Side-chain changes in an antibody Fv directed at an IS30-like helix-turn-helix protein

The target was a transposase IS30-like helix-turn-helix domain-containing protein from Edwardsiella, possibly represented here by a single domain. Its site comprised a short strand and the neighbouring helices and loops. All structures and binding effects described here were computed, and none was measured in the laboratory.

Target sequence: MKRLWTKQEERQLEQGIADGQSLKAIAGQLGRTYASVSQKTYVMGLPRRAFYIDQWDINMAHALRAEGLTHPAIAEKLELERRTVDYIIYHKKPDSCHAAV

Starting Fv: VH: QVQLVQSGAEVKKPGSSVKVSCKASGGRSSHYDISWVRQAPGQGLEWMGGILSFNGKANYAQKFQGRVTITADESTSTAYMELSSLRSEDTAVYYCARQIIYIDLDSDSSSDILDIWGQGTTVTVSS VL: QSALTQPASVSASPGQSITISCTGTSSDIGRYNSVSWYQQHPGKAPKLLIFDVSRRQSGVSHRFSGSKSGNTASLTISGLQAEDEADYYCSSYTGNNRWVFGTGTKVTVL

Computed backbone of the complex, before any changes:
């Protein structure tokens, strides 16, 4: 039989998500697989940490950062969540040099 | 909810050009990345090219290079596809589709997708 | 860039499961996870079902699932229903903001 989720584990999962932890980190703390934790977040109806952007959002966020705006200020100006701006700035470049030849 | 509305059907002679419009509405902003896909009668989908709104840069499938021109007007949220030197084999339904990026922070993944499609524009090329 | 290869047609009875293959190369399906599946009913525009190999678009039945292994992606339709009778296309990103579509598969519900 699979190990059942306890209320304490569920609260720890919710708190870890609220604290910005990855599901992989939470899984390690609970002694569970990533797949188990991911499924549990779905079953519990926890907020999805997924979003849509386009190339314009990527380029504009970087331009505003280069002008000195903070991530929260960029998020407000572009009507994006702070986490979306953080992701763009740290993981997405305004890349016009990915020409495959 | 984003919608893409295309211009009406066209009947053209061989050797002429056609310009199809694709007006987007209902998004967070007036900028949209658009791809163009055609489908000849009884045939499959064929990607023709696309355009990125941030710099107006278009790119084209090699098959259509030199005959297709894709442009956009951000002030009206409208993209255009113009196909020149028309032949009978260019008879098809022409679709526009919005290109967008899906990000999943939990799995640290991203994906480029064509999620919203226009209704299609029938172009008939006949003598 | 050659079209991705799909079977021309697949048929099954209501309630059965079918799987549609989509075979490309190491330069498209083998390299990128930007793999999508579309449903197209006669006279209608394509509708996105699956993206990122296996993620369902909002409002799409859980009877649809996707996967890939090597250079081949697969769409599975379980519990086949009459409204699933349509044409199905895969697509893959090929780099440099370029796309390729599959040859298409007609699904017939017997």
């Amino acid at each position: 039989m699979k190990r059942l989720w306890t209320k304490q584990e569920e609260r720890q999962l919710e708190q870890g998500i609220a604290d910005g932890q990855s599901l992989k980190a939470i899984a390690g703390q609970l002694g569970r697989t990533y797949a188990s934790v991911s499924q549990k977040t779905y079953v519990m109806g926890l907020p999805r940490r997924a979003f849509y952007i386009d190339q314009w959002d990527i380029n504009m966020a970087h331009a505003l950062r280069a002008e000195g705006l903070t991530h929260p200020a960029i998020a407000e100006k572009l009507e994006l969540e702070r986490r979306t701006v953080d992701y763009i700035i740290y993981h997405k470049k305004p890349d016009s040099c990915h020409a495959a030849v | 909810q984003v919608q893409l509305v295309q211009s009406g059907a066209e009947v053209k002679k061989p050797g002429s050009s056609v310009k199809v419009s694709c007006k987007a509405s209902g998004g967070r902003s007036s900028h949209y990345d658009i791809s163009w896909v055609r489908q000849a009668p009884g045939q499959g989908l064929e990607w023709m090219g696309g355009i990125l709104s941030f710099n107006g840069k278009a790119n084209y499938a090699q098959k259509f290079q030199g005959r297709v021109t894709i442009t956009a007007d951000e002030s009206t949220s409208t993209a255009y596809m113009e196909l020149s030197s028309l032949r009978s084999e260019d008879t098809a339904v022409y679709y526009c589709a919005r290109q967008i990026i899906y990000i999943d922070l939990d799995s640290d993944s991203s994906s480029d997708i064509l999620d919203i499609w226009g209704q299609g524009t029938t172009v008939t090329v006949s003598s | 860039q050659s079209a991705l290869t799909q079977p021309a047609s697949v048929s099954a009875s209501p309630g059965q499961s079918i799987t549609i293959s989509c075979t490309g190369t190491s330069s498209d399906i083998g390299r990128y996870n930007s793999v999508s599946w579309y449903q197209q009913h006669p006279g209608k525009a394509p509708k996105l079902l699956i993206f990122d190999v296996s993620r369902r678009q909002s409002g799409v039945s859980h009877r649809f699932s996707g996967s890939k292994s090597g250079n081949t992606a697969s769409l599975t339709i379980s519990g086949l229903q009459a409204e699933d009778e349509a044409d199905y296309y895969c697509s893959s990103y090929t780099g440099n903001n370029r796309w390729v579509f599959g040859t298409g598969t007609k699904v017939t519900v017997l």

Numbering is sequential along each chain. Antibody residues are marked HC (heavy chain) or LC (light chain), and unmarked residues belong to the target. Initially, HC Ile101, Ile103 and Leu105 in CDR-H3 formed backbone hydrogen bonds with Ile53, Phe51 and Arg49, respectively. Each round altered the template, meaning the best design so far.

The first round combined HC Arg28Leu, Asp33Met, Phe54Trp and Ile101Pro, which seemed in the model to strongly disfavor complex formation. No reliable pose emerged. HC Arg28 had formed a salt bridge with Asp57, HC Asp33 had lain near the like-charged Asp54, and HC Phe54 had rested on Trp56. Proline lacks an amide hydrogen and may have disrupted pairing with Ile53, although no change was isolated.

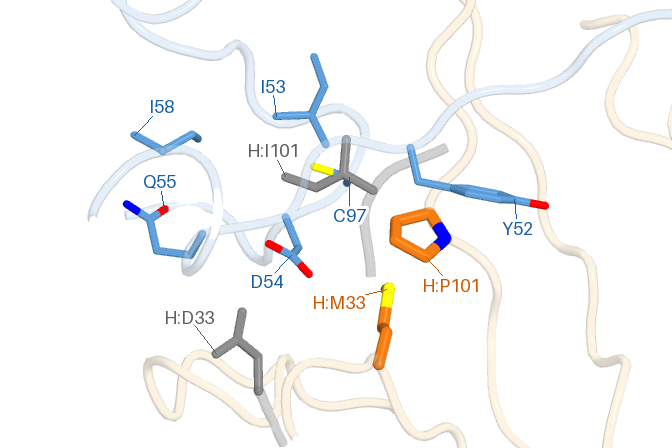
HC Ile101Pro and Asp33Met near Ile53, Asp54 and Gln55, with old side chains gray, new ones orange and target residues blue. In every panel, a dashed line is a polar contact in that particular model; the discussion ignores those that don't recur across predictions.

In round two, the HC Ile100Thr and Leu105Ile form was predicted to perform better than the template. The smaller threonine only grazed Tyr52, while HC Ile105 preserved the backbone bond to Arg49 and packing against Phe51 and Tyr87. HC Asp106 exchanged a hydrogen bond to Tyr34 for one to Leu23, and HC Asp108 gained one to Tyr87, suggesting that the loop had settled differently. Both changes were carried forward.

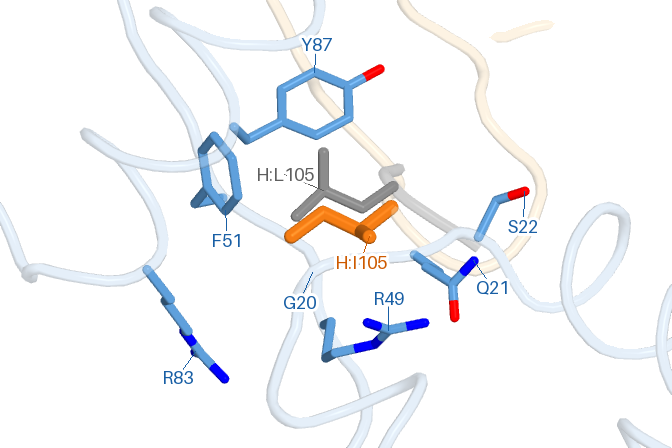
HC Leu105Ile beside Arg49, Phe51 and Tyr87.

With HC Thr100Phe and Ser110Tyr, in round three, predicted affinity fell. The phenylalanine lay against Tyr52, Ile53 and Asp54, and the tyrosine against Lys92 and His98, but the serine's hydrogen bond to Lys92 disappeared. Added bulk may have been a poor substitute for that polar contact.

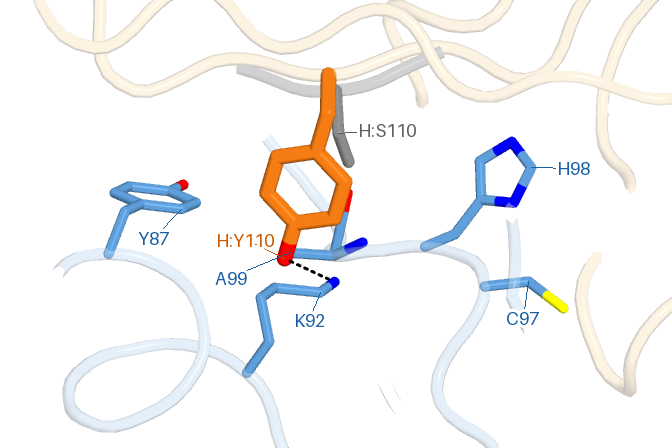
HC Ser110Tyr near Lys92 and His98.

The round-four variant, HC Phe54Lys with LC Tyr32Arg, was modelled as an equally effective binder and was not adopted. The lysine, in CDR-H2, still met Trp56 but lacked the ring's contacts with Asn59 and Met60. The arginine, in CDR-L1, lost the tyrosine's contact with Ala100. Neither ring therefore appeared essential.

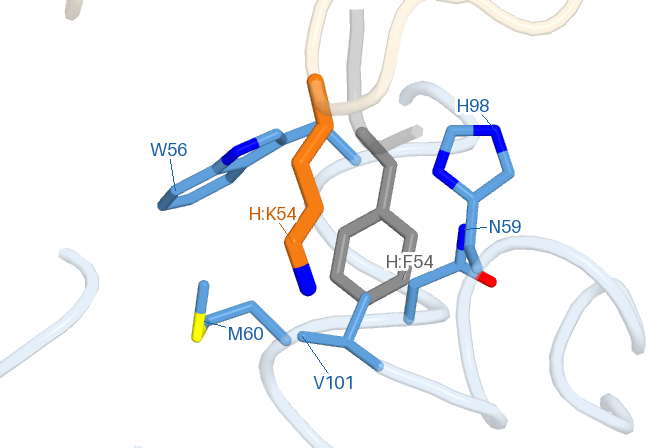
HC Phe54Lys near Trp56, Asn59 and Met60.

Round five introduced HC Ser53Asn and Tyr102Leu, and computationally this design bound far less favorably than the template. The asparagine brushed Trp56 as the serine had, and the leucine still packed against Ala50 and Tyr52. Some contacts with Gln55 and Asn59 were lost and others appeared elsewhere, but these did not clearly explain so large a decline.

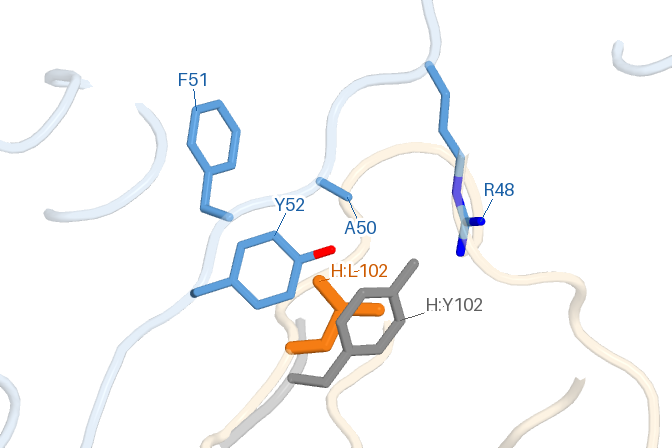
HC Tyr102Leu beside Ala50 and Tyr52.

In round six, HC Lys57Ala, Ser107Thr, Ser110Asp and Asp112Tyr together were predicted to favor complex formation. HC Asp110 turned a hydrogen bond with Lys92 into a salt bridge, and HC Tyr112, replacing a residue with little contact, hydrogen-bonded to the same lysine. HC Thr107 packed against Tyr34, which the serine had only skimmed, while the alanine, replacing an unengaged lysine, lay lightly against Ala99 and Ala100. HC Asp106 also gained a salt bridge to Arg48. Better charge complementarity was a plausible explanation, though credit could not be divided. All four changes entered the template.

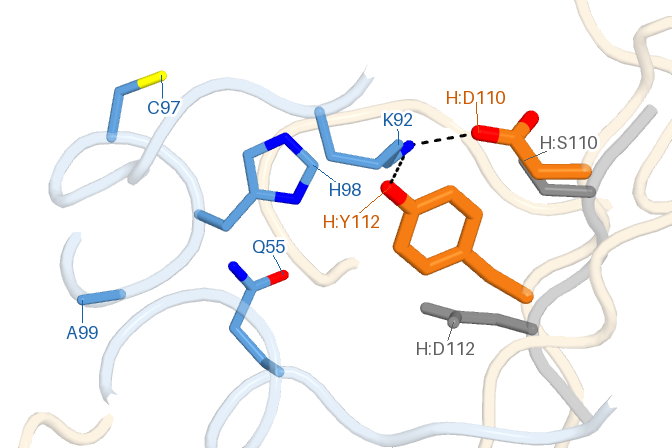
HC Asp112Tyr and Ser110Asp around Lys92, Cys97 and His98.

The HC Tyr102Phe and LC Thr94Ala form of round seven performed on a par with the template in the prediction and was set aside. Phenylalanine retained the packing against Ala50 and Tyr52, suggesting that the hydroxyl was dispensable. The LC position made no stable contact with either side chain.

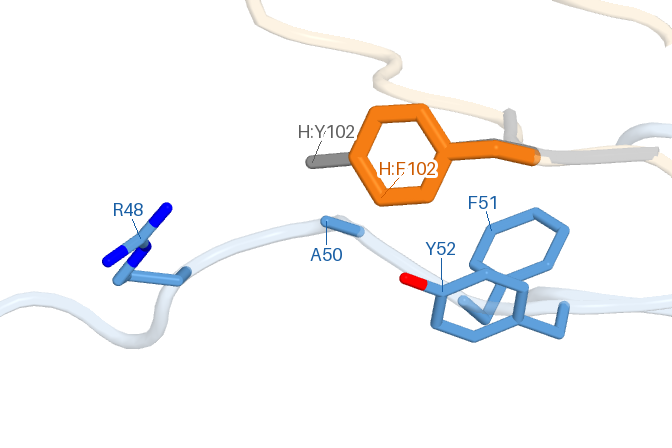
HC Tyr102Phe against Ala50 and Tyr52.

When the binder carried HC Ile103Tyr and LC Tyr93Ser, in round eight, its expected affinity dropped sharply. The complex could not be modelled with confidence. HC Ile103 had fitted against Phe51, Ile53 and Tyr87, where a larger, partly polar ring may have lacked room. LC Tyr93 had no lasting target contact, but could have supported the antibody's own loops.

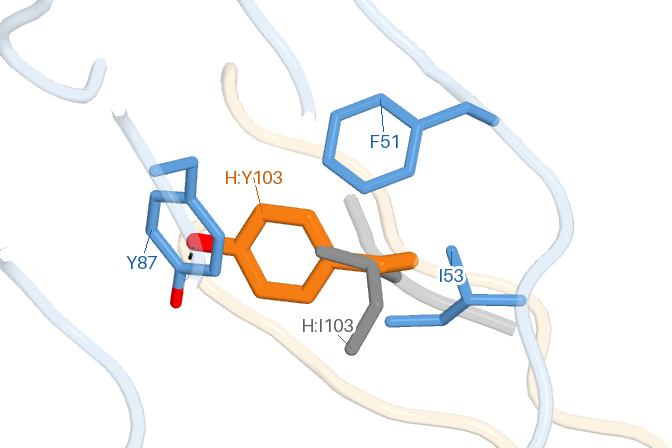
HC Ile103Tyr among Phe51, Ile53 and Tyr87.

Round nine paired HC Asp33Gly with Asp110Arg, giving a much weaker predicted binder. Glycine removed the unfavorable proximity to Asp54, but also a hydrogen bond to the Gln55 backbone. Arginine abolished the salt bridge with Lys92 and made only glancing contacts nearby. The pose shifted and HC Tyr112 also lost Lys92, consistent with repulsion between the new arginine and that lysine.

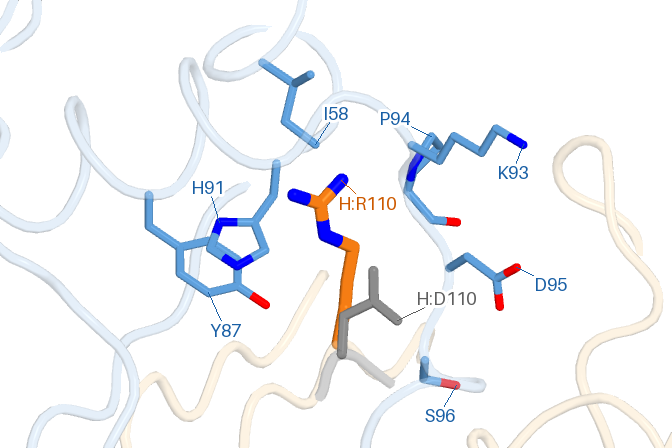
HC Asp110Arg near Tyr87, His91 and Lys93.

In round ten, the design with HC Asn59Gln, Ile101Leu, Thr107Ile and Asp108Tyr bound very unfavorably in the computation relative to the template. The leucine kept its backbone bond to Ile53 but touched Lys92 instead of Asp54. The glutamine lost Ala100, the isoleucine lost Tyr34, and the tyrosine met His91. In the shifted pose, HC Ile103 no longer packed against Phe51 and HC Ile105 lost its backbone bond to Arg49, so the strand pairing had probably loosened.

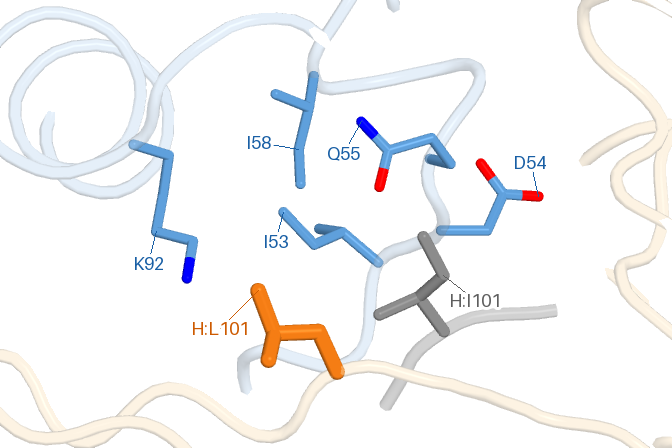
HC Ile101Leu near Ile53, Asp54 and Lys92.

Round eleven brought HC His31Lys, Leu52Ser and Tyr102Pro with LC Asn96Glu, a set predicted to hinder complex formation severely. No dependable pose was obtained. In the template, HC His31 had contacted Trp56, HC Leu52 had met Gln55, His98 and Ala99, and LC Asn96 had been peripheral. Proline removed the ring lying on Tyr52 and may have distorted the paired backbone.

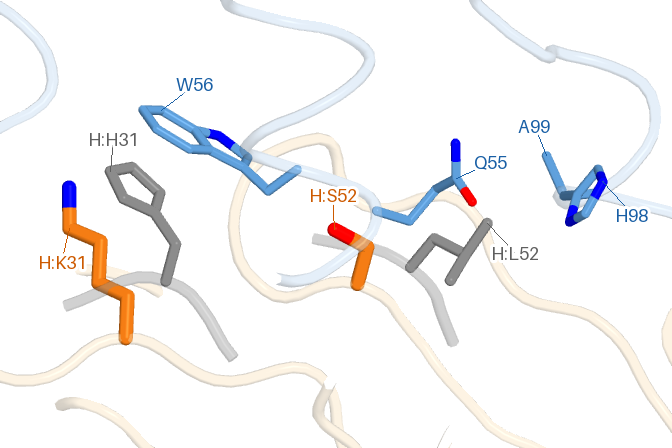
HC His31Lys and Leu52Ser near Gln55, Trp56, His98 and Ala99, overlaid on the template's pose.

The HC Ser53Glu and Asp104Gly form of round twelve was computed to perform far worse than the template. It too lacked a credible pose. Glycine removed a salt bridge to Arg48 and would have made the strand more flexible, while glutamate placed a larger, charged group near Trp56. Either could have been responsible.

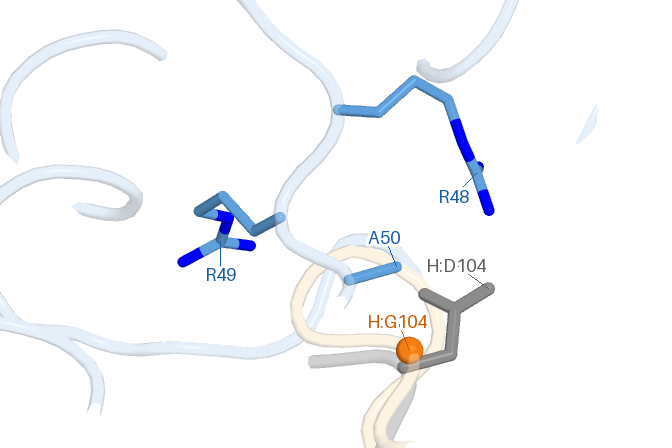
HC Asp104Gly near Arg48 and Arg49, overlaid on the template's pose.

With HC Leu52Ser and Tyr102Phe, in round thirteen, predicted affinity held steady, and the template was retained. Phenylalanine again covered Ala50 and Tyr52. The serine gave up the leucine's contacts, and HC Asp33 lost both its bond to Gln55 and its proximity to Asp54, while HC Thr100 gained a hydrogen bond to Asp54. HC Leu52Ser alone was therefore unlikely to explain round eleven.

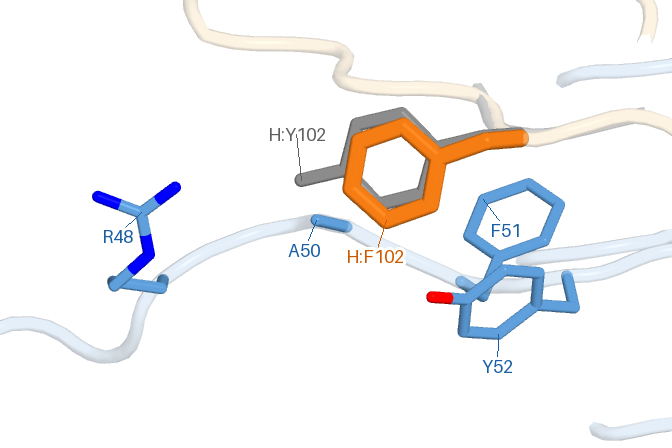
HC Tyr102Phe alongside Ala50, Phe51 and Tyr52.

The round-fourteen variant, HC Arg28Tyr, Ser53Pro, Ile101Ser and Asp104Glu, was predicted to be a far weaker binder. Its placement on the target was uncertain. The changes removed the charge facing Asp57, constrained CDR-H2, shortened the side chain packing against Ile53 and lengthened the acid that had paired with Arg48. Their effects could not be separated.

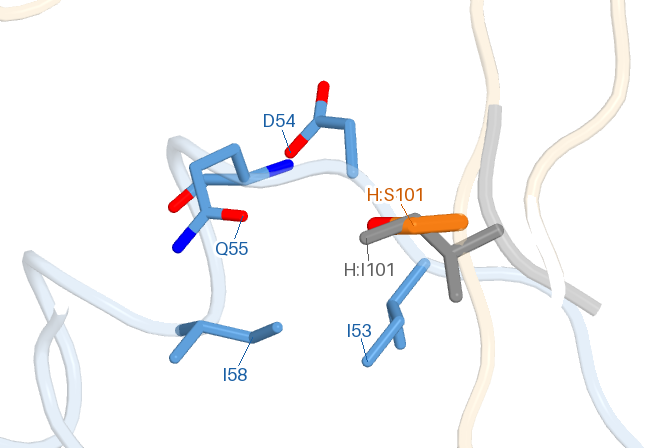
HC Ile101Ser near Ile53 and Asp54, overlaid on the template's pose.

In round fifteen, the binder carrying HC Asn59Phe and Tyr102Thr bound unfavorably in the model compared with the template. The phenylalanine lost the contact with Ala100, and the threonine reached Tyr52 but not Ala50. HC Ile103 lost Phe51, and HC Ile105 lost Tyr87 and its backbone bond to Arg49, suggesting that a ring at HC position 102 had helped to seat the strand.

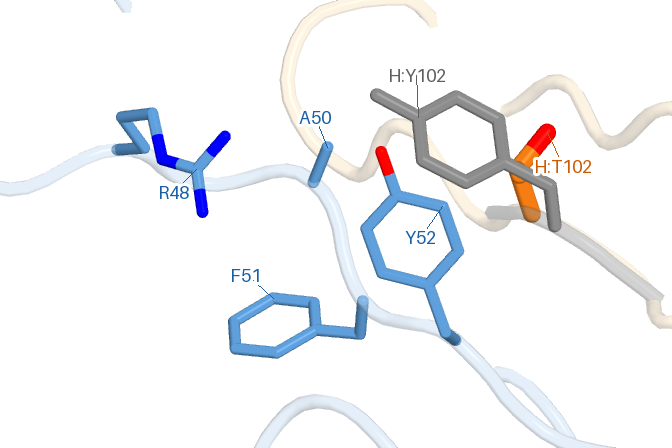
HC Tyr102Thr near Ala50 and Tyr52.

The best design was thus that of round six, carrying HC Lys57Ala, Ile100Thr, Leu105Ile, Ser107Thr, Ser110Asp and Asp112Tyr. It was predicted to bind far better than the starting Fv, with moderate confidence in the interface.

Final Fv: VH: QVQLVQSGAEVKKPGSSVKVSCKASGGRSSHYDISWVRQAPGQGLEWMGGILSFNGAANYAQKFQGRVTITADESTSTAYMELSSLRSEDTAVYYCARQTIYIDIDTDSDSYILDIWGQGTTVTVSS VL: QSALTQPASVSASPGQSITISCTGTSSDIGRYNSVSWYQQHPGKAPKLLIFDVSRRQSGVSHRFSGSKSGNTASLTISGLQAEDEADYYCSSYTGNNRWVFGTGTKVTVL

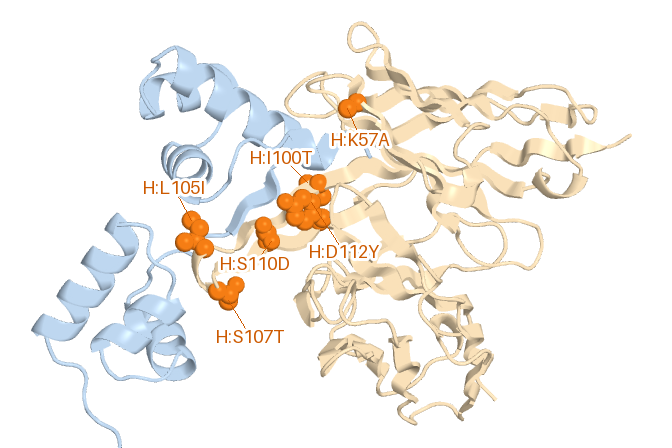
The final complex, with the target pale blue, the binder pale orange and side chains differing from the start as orange spheres.

Overall, the predictions favored a CDR-H3 paired backbone to backbone with the target from Arg49 to Ile53. They favored isoleucines at HC 101, 103 and 105 against Ile53, Phe51 and Tyr87, a small residue at HC 100, and tyrosine or phenylalanine at HC 102 over Ala50 and Tyr52. Around this core, the preferred design matched charges: aspartates at HC 104 and 106 for Arg48 and Arg49, HC Asp110 with Tyr112 for Lys92, and HC Arg28 for Asp57. HC Thr107 added packing against Tyr34, whereas HC 52, HC 54 and the LC appeared to contribute less. Although each was tested only alongside other changes, the features to avoid appeared to be proline or glycine in the paired strand, a non-aromatic residue at HC 102, a bulky ring at HC 103, positive charge facing Lys92, and replacement of HC Ser53.